# Designing a minibinder against a putative quinol monooxygenase

A tryptophan sits on a β-strand of our target, a putative quinol monooxygenase from Sphingomonadales. It belongs to a site built from several largely hydrophobic strands, bordered by loops carrying charged residues and prolines. Our binder is a helical protein of 75 residues. All structures and binding outcomes here come from computation rather than measurement.

Target sequence: MAALGKIMEEEHPHYGLIGQIIAQPGQRAALAAILTESRARMPGNFVYLVGEDTANPDALWVVELWADRQAHAASLDLPQVAAAIDRGRPLIAGFGTRAEFTPVIDAPA

Starting binder: REEIERLFREAERRAEEIARREGFSPEEIRRVISLFRIVYYVLYENGIGSFVSDLPSLIRMFEQILESYKRRRAQ

The two are predicted to dock like this:
């Protein structure tokens, strides 16, 4: 089908990011909702994952895969992303681990 | 280490079934599973694999990845 041809172009992420966000007490679920709601339609984004930490009830993990570093940087200027940052800021108590990486594509199992 | 790989293989089979049920082609399934694998192993390599340490958690993670793929595809 024609859709397969379109998918084959620019199919690989070349920039990855992991970050931990610490929510204010009792606010983790609300913060997670804001983070996931606002990340739709981000050009160059392959993955945007929000997970709840199993040990710290206030901690969230965010994992992102992007076409390249520039696509991630540009996403911060998207209106819906900027709005989510503003809405989420009062719910954030702090930040934890942050790491950048280059995804390994087609690695053998 | 073997347990981590075994868990992912179980989740991978389930994820492929989910994508197939939603109408994705074999090639699309391979691409989204590749993203799933990247994320799973990078979480483990960074010492935070605990929040995806059982099958239900991994499937929830896959569903988020699949939604990201759908959004990118749909524009």
């Amino acid at each position: 089908m024609a859709a397969l041809g379109k998918i084959m172009e620019e199919e690989h992420p070349h920039y990855g990011l992991i970050g931990q966000i610490i929510a204010q007490p009792g606010q983790r679920a609300a913060l997670a909702a804001i983070l996931t709601e606002s990340r739709a339609r981000m050009p160059g984004n392959f993955v945007y994952l929000v997970g709840e930490d199993t040990a710290n009830p206030d901690a969230l993990w965010v994992v992102e895969l992007w076409a390249d570093r520039q696509a991630h940087a540009a996403s911060l200027d998207l209106p819906q992303v900027a709005a989510a940052i503003d809405r989420g800021r009062p719910l954030i108590a702090g930040f934890g681990t942050r790491a950048e990486f280059t995804p390994v594509i087609d690695a053998p199992a | 280490r073997e347990e981590i790989e075994r868990l992912f293989r179980e989740a991978e089979r389930r994820a492929e079934e989910i994508a197939r049920r939603e109408g994705f082609s074999p090639e699309e399934i391979r691409r989204v599973i590749s993203l799933f694998r990247i994320v799973y192993y990078v979480l483990y390599e960074n010492g935070i694999g605990s929040f995806v340490s059982d099958l239900p958690s991994l499937i929830r993670m896959f569903e988020q990845i699949l939604e990201s793929y759908k959004r990118r595809r749909a524009q």

Every substitution is in the binder. Each variant is compared with the parent sequence, the best design up to that point.

## 1. Arg72→Ile and Arg73→Lys

Problem: In the binder's third helix, Arg72 rests against target Phe46, while Arg73 has no lasting contact. What do isoleucine and lysine do here?

Solution: The pair is predicted to impair binding, so the parent sequence stays. Ile72 touches target Asn45 and Phe46, Lys73 remains free, and binder Val39 loses target Leu65. Removing a positive charge near the target's acidic loop may matter, though the substitutions are not tested separately.

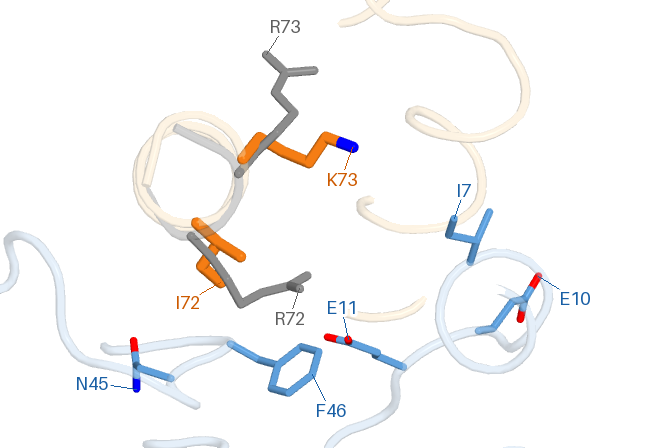
Arg72→Ile and Arg73→Lys near target Glu11, Asn45 and Phe46, with old side chains gray, new ones orange and target residues blue. The close-ups each come from a single predicted structure, whose polar contacts are dashed; the text follows the consensus of the predictions, so the two can differ.

## 2. Ile48→Val

Problem: Ile48, in the loop between the binder's second and third helices, contacts target Ile18 and Trp61. What happens with one carbon fewer?

Solution: Predicted binding is essentially unchanged, and we keep the parent sequence. Val48 still meets Trp61 but no longer reaches Ile18, suggesting that this second contact contributes little.

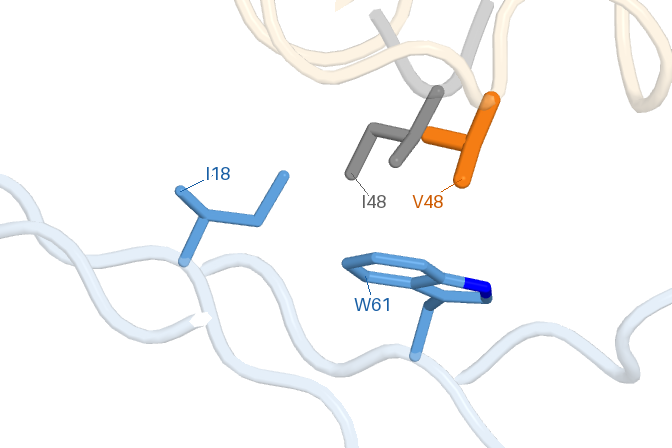
Ile48→Val beside target Ile18 and Trp61.

## 3. Val42→Ala

Problem: From the binder's second helix, Val42 presses against target Ile18 and Phe101. How does alanine compare?

Solution: Alanine is predicted to improve binding, and this variant becomes the parent sequence. Ala42 retains only Phe101, but binder Ile65 now reaches target Leu49, and binder Gln75 reaches target Arg41. A smaller side chain may let the whole binder settle more comfortably. Alanine also suits a helix better than β-branched valine does.

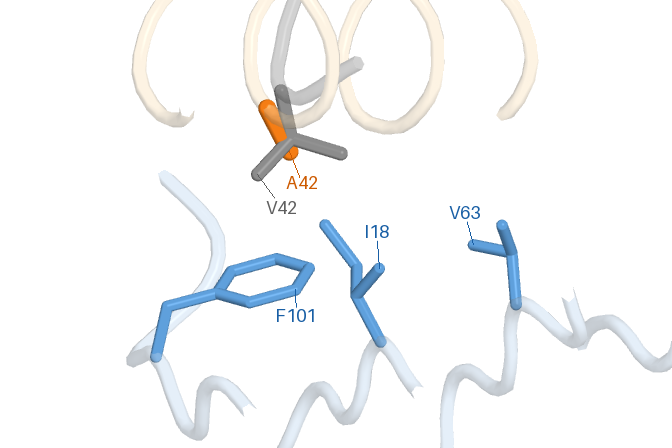
Val42→Ala with target Ile18, Val63 and Phe101.

## 4. Ile38→Phe and Arg72→Asn

Problem: Binder Ile38, in the second helix, lies against target Leu65 and Pro103, and binder Arg72 against target Phe46. What follows from an aromatic ring at one position and a short amide at the other?

Solution: Together they are predicted to impair binding severely, and both are dropped. Phe38 adds target Phe101, Val104 and Ile105, while Asn72 hydrogen-bonds to target Asn45 and the backbone of Met42. However, binder Ala42 loses Phe101, and binder Gln75 loses target Arg41. The ring may crowd its neighbours, or the arginine may be missed. More contacts need not mean a better fit.

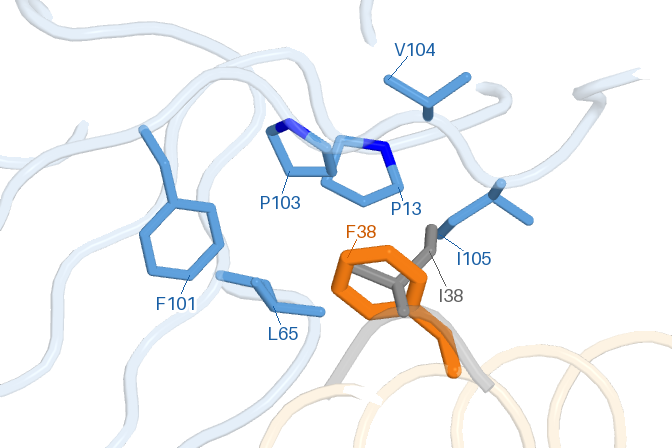
Ile38→Phe among target Leu65, Phe101, Pro103, Val104 and Ile105.

## 5. Leu35→Phe, Phe51→His and Ser68→Ala

Problem: Leu35, in the binder's second helix, covers target Pro13, Phe46 and Val47. The binder's loop residue Phe51 lies on target Gly51 and Trp61, and Ser68, in its third helix, hydrogen-bonds to the backbone of target Tyr48. How does this triple substitution fare?

Solution: The variant is predicted to impair binding greatly and is set aside. Phe35 keeps leucine's partners, but His51 trades its packing for a hydrogen bond to target Thr54, and Ala68 has no hydroxyl to offer the backbone. Either loss could plausibly contribute.

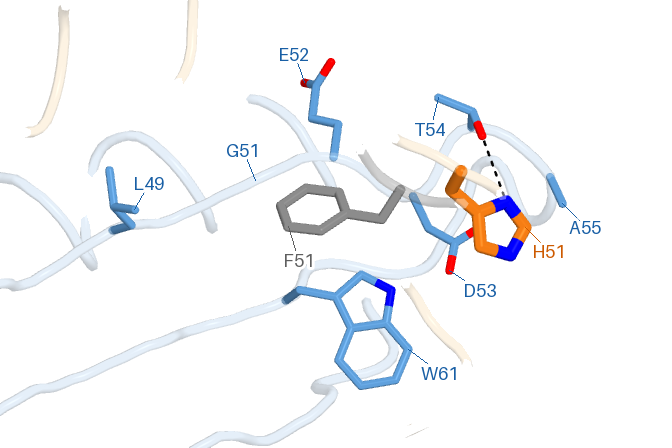
Phe51→His near target Gly51, Thr54 and Trp61.

## 6. Arg31→Lys, Ala42→Gly and Ser50→Pro

Problem: In the binder's second helix, Arg31 forms a salt bridge with target Glu11, and Ala42 touches target Phe101. In its loop, Ser50 grazes target Thr54. What do lysine, glycine and proline bring?

Solution: The combination is predicted to impair binding, leaving the parent sequence in place. Lys31 loses the salt bridge, Gly42 only brushes target Ile18 and Phe101, and Pro50 still grazes Thr54. Glycine removes a packing methyl group and tends to loosen helices, but its share of the effect is unknown.

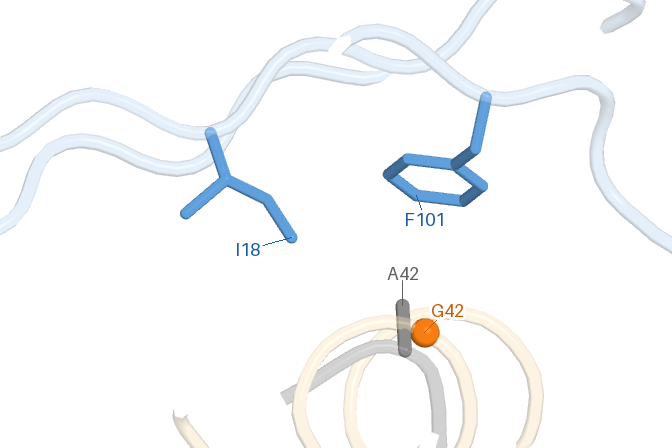
Ala42→Gly opposite target Ile18 and Phe101.

## 7. Ser68→Val

Problem: Binder Ser68 hydrogen-bonds to the backbone of target Tyr48, amid hydrophobic neighbours. What is the effect of valine?

Solution: This single substitution is predicted to impair binding, so serine stays. Val68 touches target Phe46, but the hydrogen bond disappears, and binder Ile65 loses target Leu49. As with alanine earlier, the target backbone is left without this polar partner, a likely cost.

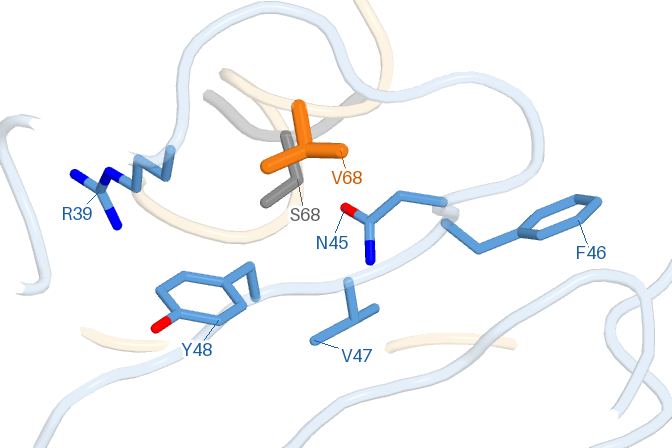
Ser68→Val beside target Phe46, Val47 and Tyr48.

## 8. Leu35→Phe and Ile38→Leu

Problem: Binder Leu35 contacts target Pro13, Phe46 and Val47, and binder Ile38, a turn away, contacts target Leu65 and Pro103. What if both change shape but stay hydrophobic?

Solution: The reshaping is predicted to impair binding and is not kept. Both new residues touch the same partners as before, so the contacts do not explain the result.

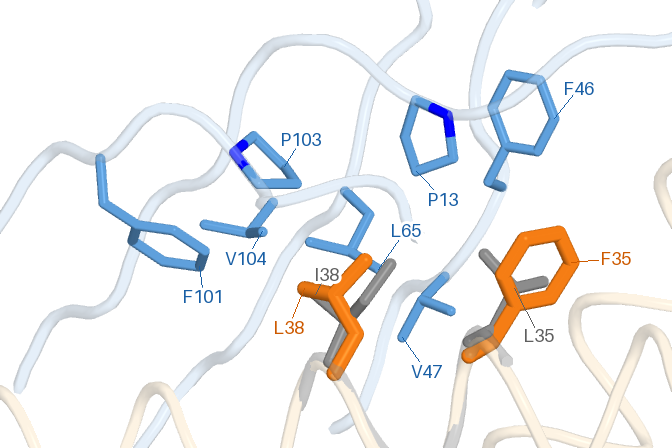
Leu35→Phe and Ile38→Leu against target Pro13, Phe46, Val47, Leu65 and Pro103.

## 9. Gln64→Ile and Arg72→Phe

Problem: In the binder's third helix, Gln64 leans on target Leu49 and hydrogen-bonds to the backbone of Val50, while Arg72 meets target Phe46. How do two hydrophobic replacements perform?

Solution: They are predicted to impair binding sharply, and the parent sequence stands. Ile64 and Phe72 keep the packing partners, but the hydrogen bond is gone. Binder Ile65 also loses target Leu49, and binder Gln75 loses target Arg41. The polar ends of the original side chains probably do work that packing cannot replace.

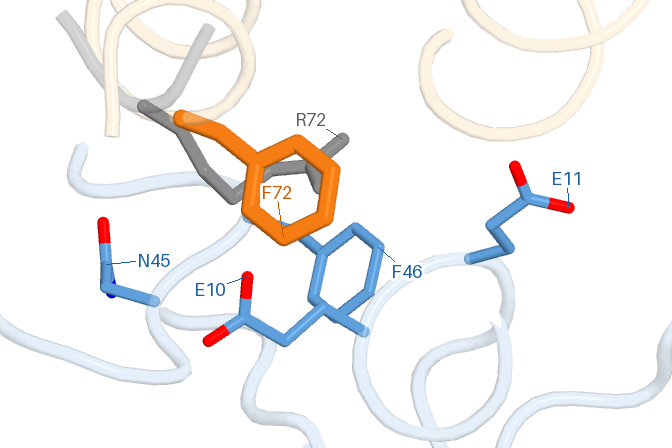
Arg72→Phe near target Glu10, Glu11, Asn45 and Phe46.

## 10. Leu35→Ser, Ile38→Leu and Met61→Phe

Problem: Binder Leu35 and Ile38 cover the target patch around Pro13, Val47 and Leu65, while Met61, in the binder's third helix, touches target Leu49. What comes of changing all three?

Solution: This variant is predicted to impair binding heavily and is discarded. No reliable bound arrangement emerges, so we cannot describe new contacts. Small, polar serine might leave a hydrophobic patch uncovered, but either other substitution could also contribute.

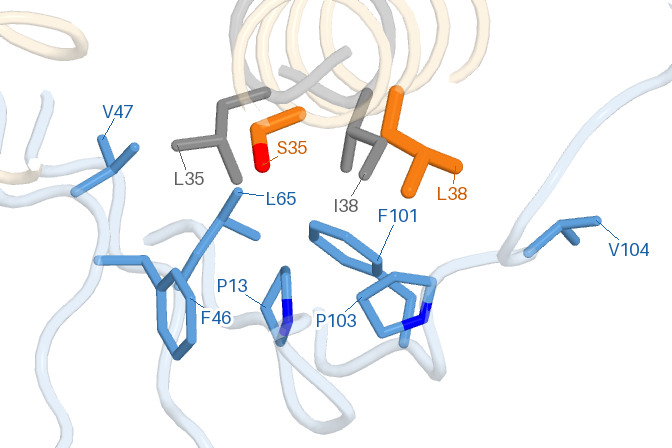
Leu35→Ser and Ile38→Leu with target Pro13, Phe46, Val47, Leu65 and Pro103.

## 11. Ile65→Tyr

Problem: Ile65, in the binder's third helix, sits against target Val47 and Leu49. What does tyrosine do in its place?

Solution: Tyrosine alone is predicted to impair binding drastically, so isoleucine remains. Tyr65 keeps only Val47. Binder Gln64 and Ser68 both lose their hydrogen bonds to the target backbone, and binder Leu35 loses target Val47. The bulky ring probably props the helix away from the strand.

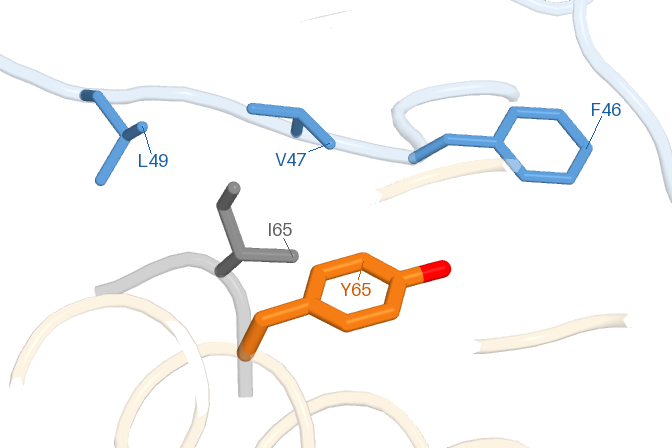
Ile65→Tyr facing target Phe46, Val47 and Leu49.

## 12. Leu35→Tyr and Arg37→His

Problem: Binder Leu35 rests on target Pro13, Phe46 and Val47, and nearby binder Arg37 just brushes target Ala107. How do tyrosine and histidine compare?

Solution: The pair is predicted to leave binding about the same, and the parent sequence is retained. Tyr35 keeps leucine's partners and adds a hydrogen bond to the backbone of target Glu11, while His37 has no stable contact. Position 35 apparently has room for a ring, so we should hesitate to blame Phe35 for the earlier losses.

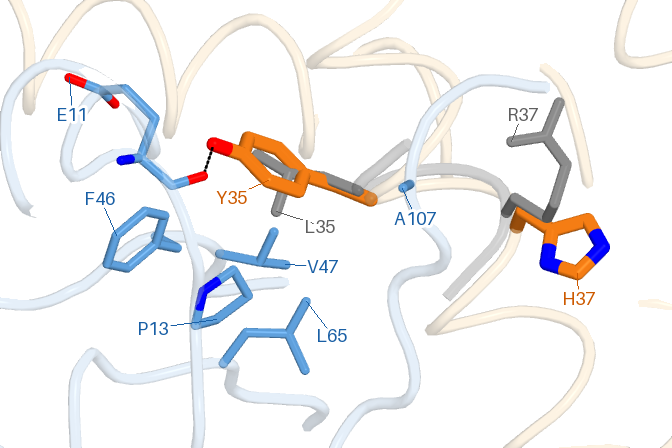
Leu35→Tyr and Arg37→His with target Glu11, Pro13, Phe46, Val47 and Ala107.

## 13. Ser34→Arg and Phe51→Leu

Problem: Ser34, in the binder's second helix, scarcely reaches target Ile105, and binder Phe51 lies on target Gly51 and Trp61. What do arginine and leucine change?

Solution: These substitutions are predicted to improve binding, and both enter the parent sequence. Arg34 hydrogen-bonds to target His12, while Leu51 preserves the packing that histidine lost. Binder Ser50 gains a hydrogen bond to target Asp53, and binder Leu43 meets target Val63. Arginine's reach, a better-seated loop, or both may be responsible.

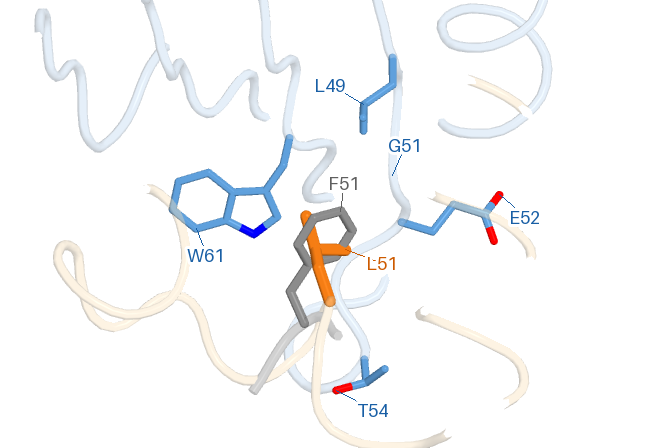
Phe51→Leu beside target Leu49, Gly51 and Trp61.

## 14. Ile48→Val, Gly49→Thr and Pro56→Glu

Problem: Binder Ile48 now touches only target Trp61. Neither its loop neighbour Gly49 nor Pro56, in the binder's third helix, holds a contact. What results from replacing all three?

Solution: The trio is predicted to improve binding and is carried forward. Val48 keeps Trp61, while Thr49 and Glu56 stay clear of the target. Binder Ser50 gains a hydrogen bond to Trp61, and binder Asn46 meets target Ile18. Valine alone made little difference in an earlier parent sequence, so the other two may help indirectly, perhaps by reshaping the loop and adjoining helix.

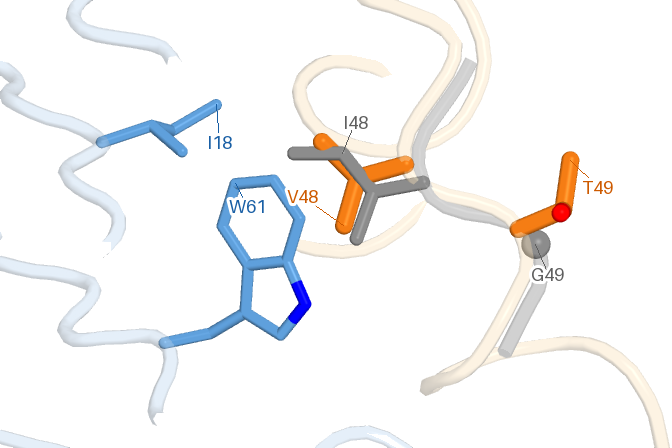
Ile48→Val and Gly49→Thr near target Ile18 and Trp61.

## 15. Ile38→Val

Problem: Binder Ile38 still contacts target Leu65 and Pro103. What happens when it is shortened to valine?

Solution: No clear change in binding is predicted, and we keep isoleucine. Val38 holds both partners and adds target Ile105, while binder Arg34 loses its hydrogen bond to target His12. Either β-branched side chain seems to fit.

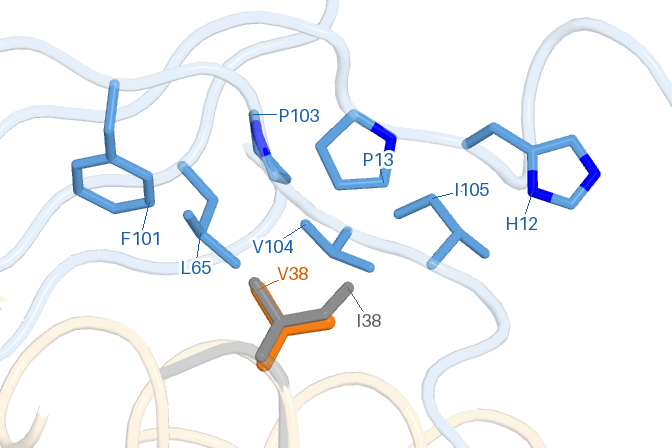
Ile38→Val among target His12, Leu65, Pro103 and Ile105.

## 16. Arg1→Ser and Glu45→Lys

Problem: Arg1, at the binder's amino terminus, has no regular target contact, and Glu45, in its second helix, skims target Pro108. How do serine and lysine fare?

Solution: The two are predicted to improve binding and join the parent sequence. Neither holds a contact itself, but binder Phe8 now meets target Ala109, and binder Tyr41 meets target Val104. Lysine might suit this acidic target better than glutamate, although the contacts establish no cause.

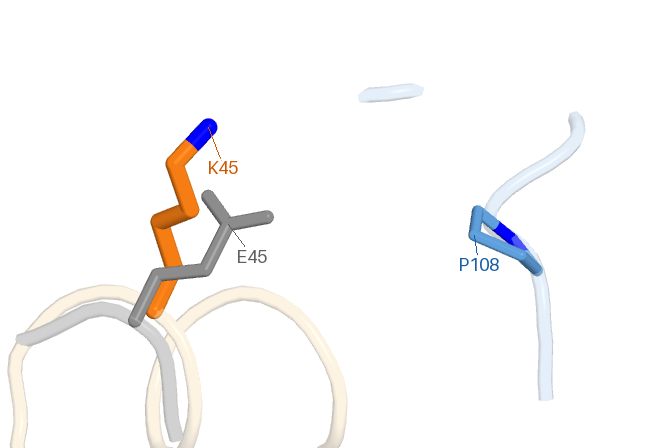
Glu45→Lys near target Pro108.

## The resulting design

Variant 16 is the best overall. It carries Arg1→Ser, Ser34→Arg, Val42→Ala, Glu45→Lys, Ile48→Val, Gly49→Thr, Phe51→Leu and Pro56→Glu. Its interface is confidently modelled, and it is predicted to bind far better than the starting design.

Final binder: SEEIERLFREAERRAEEIARREGFSPEEIRRVIRLFRIVYYALYKNGVTSLVSDLESLIRMFEQILESYKRRRAQ

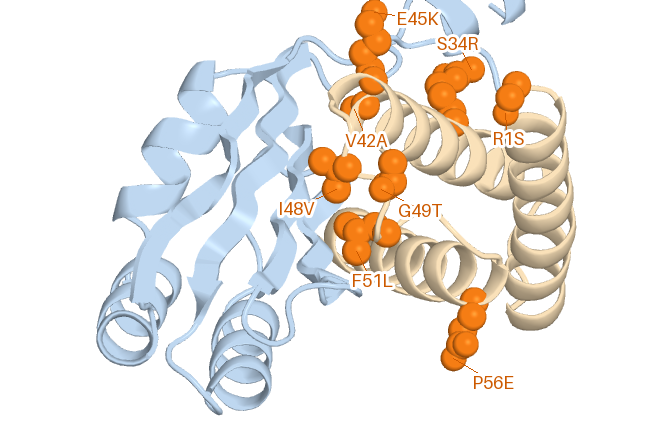
The final complex, with the target pale blue, the binder pale orange and side chains that differ from the start as orange spheres.

## What this target wants

The predictions favor a closely fitted hydrophobic centre. Binder Leu35, Ile38, Val39 and Leu43 cover target Pro13, Phe46, Val47, Val63, Leu65 and Pro103, with alanine preferred to valine at binder position 42, opposite target Phe101. Binder Met61 and Ile65 cover target Leu49, and aliphatic residues at binder positions 48 and 51 rest on target Trp61. Tyrosine at 35 and valine at 38 appear tolerated.

Around that centre, the predictions favor specific polar partners. Binder Gln64 and Ser68 bond to the target backbone at Val50 and Tyr48, and binder Ser50 bonds to target Asp53 and Trp61. In the final model, binder Arg34 and Arg72 form salt bridges with target Glu10 and Glu11, respectively.

The clearest binder substitutions to avoid, each tested alone, are tyrosine at 65 and valine at 68. With less certainty, because they came in combinations, the predictions also disfavor phenylalanine or leucine at 38, serine at 35, glycine at 42, histidine at 51, and removing the polar side chains at 64 and 72.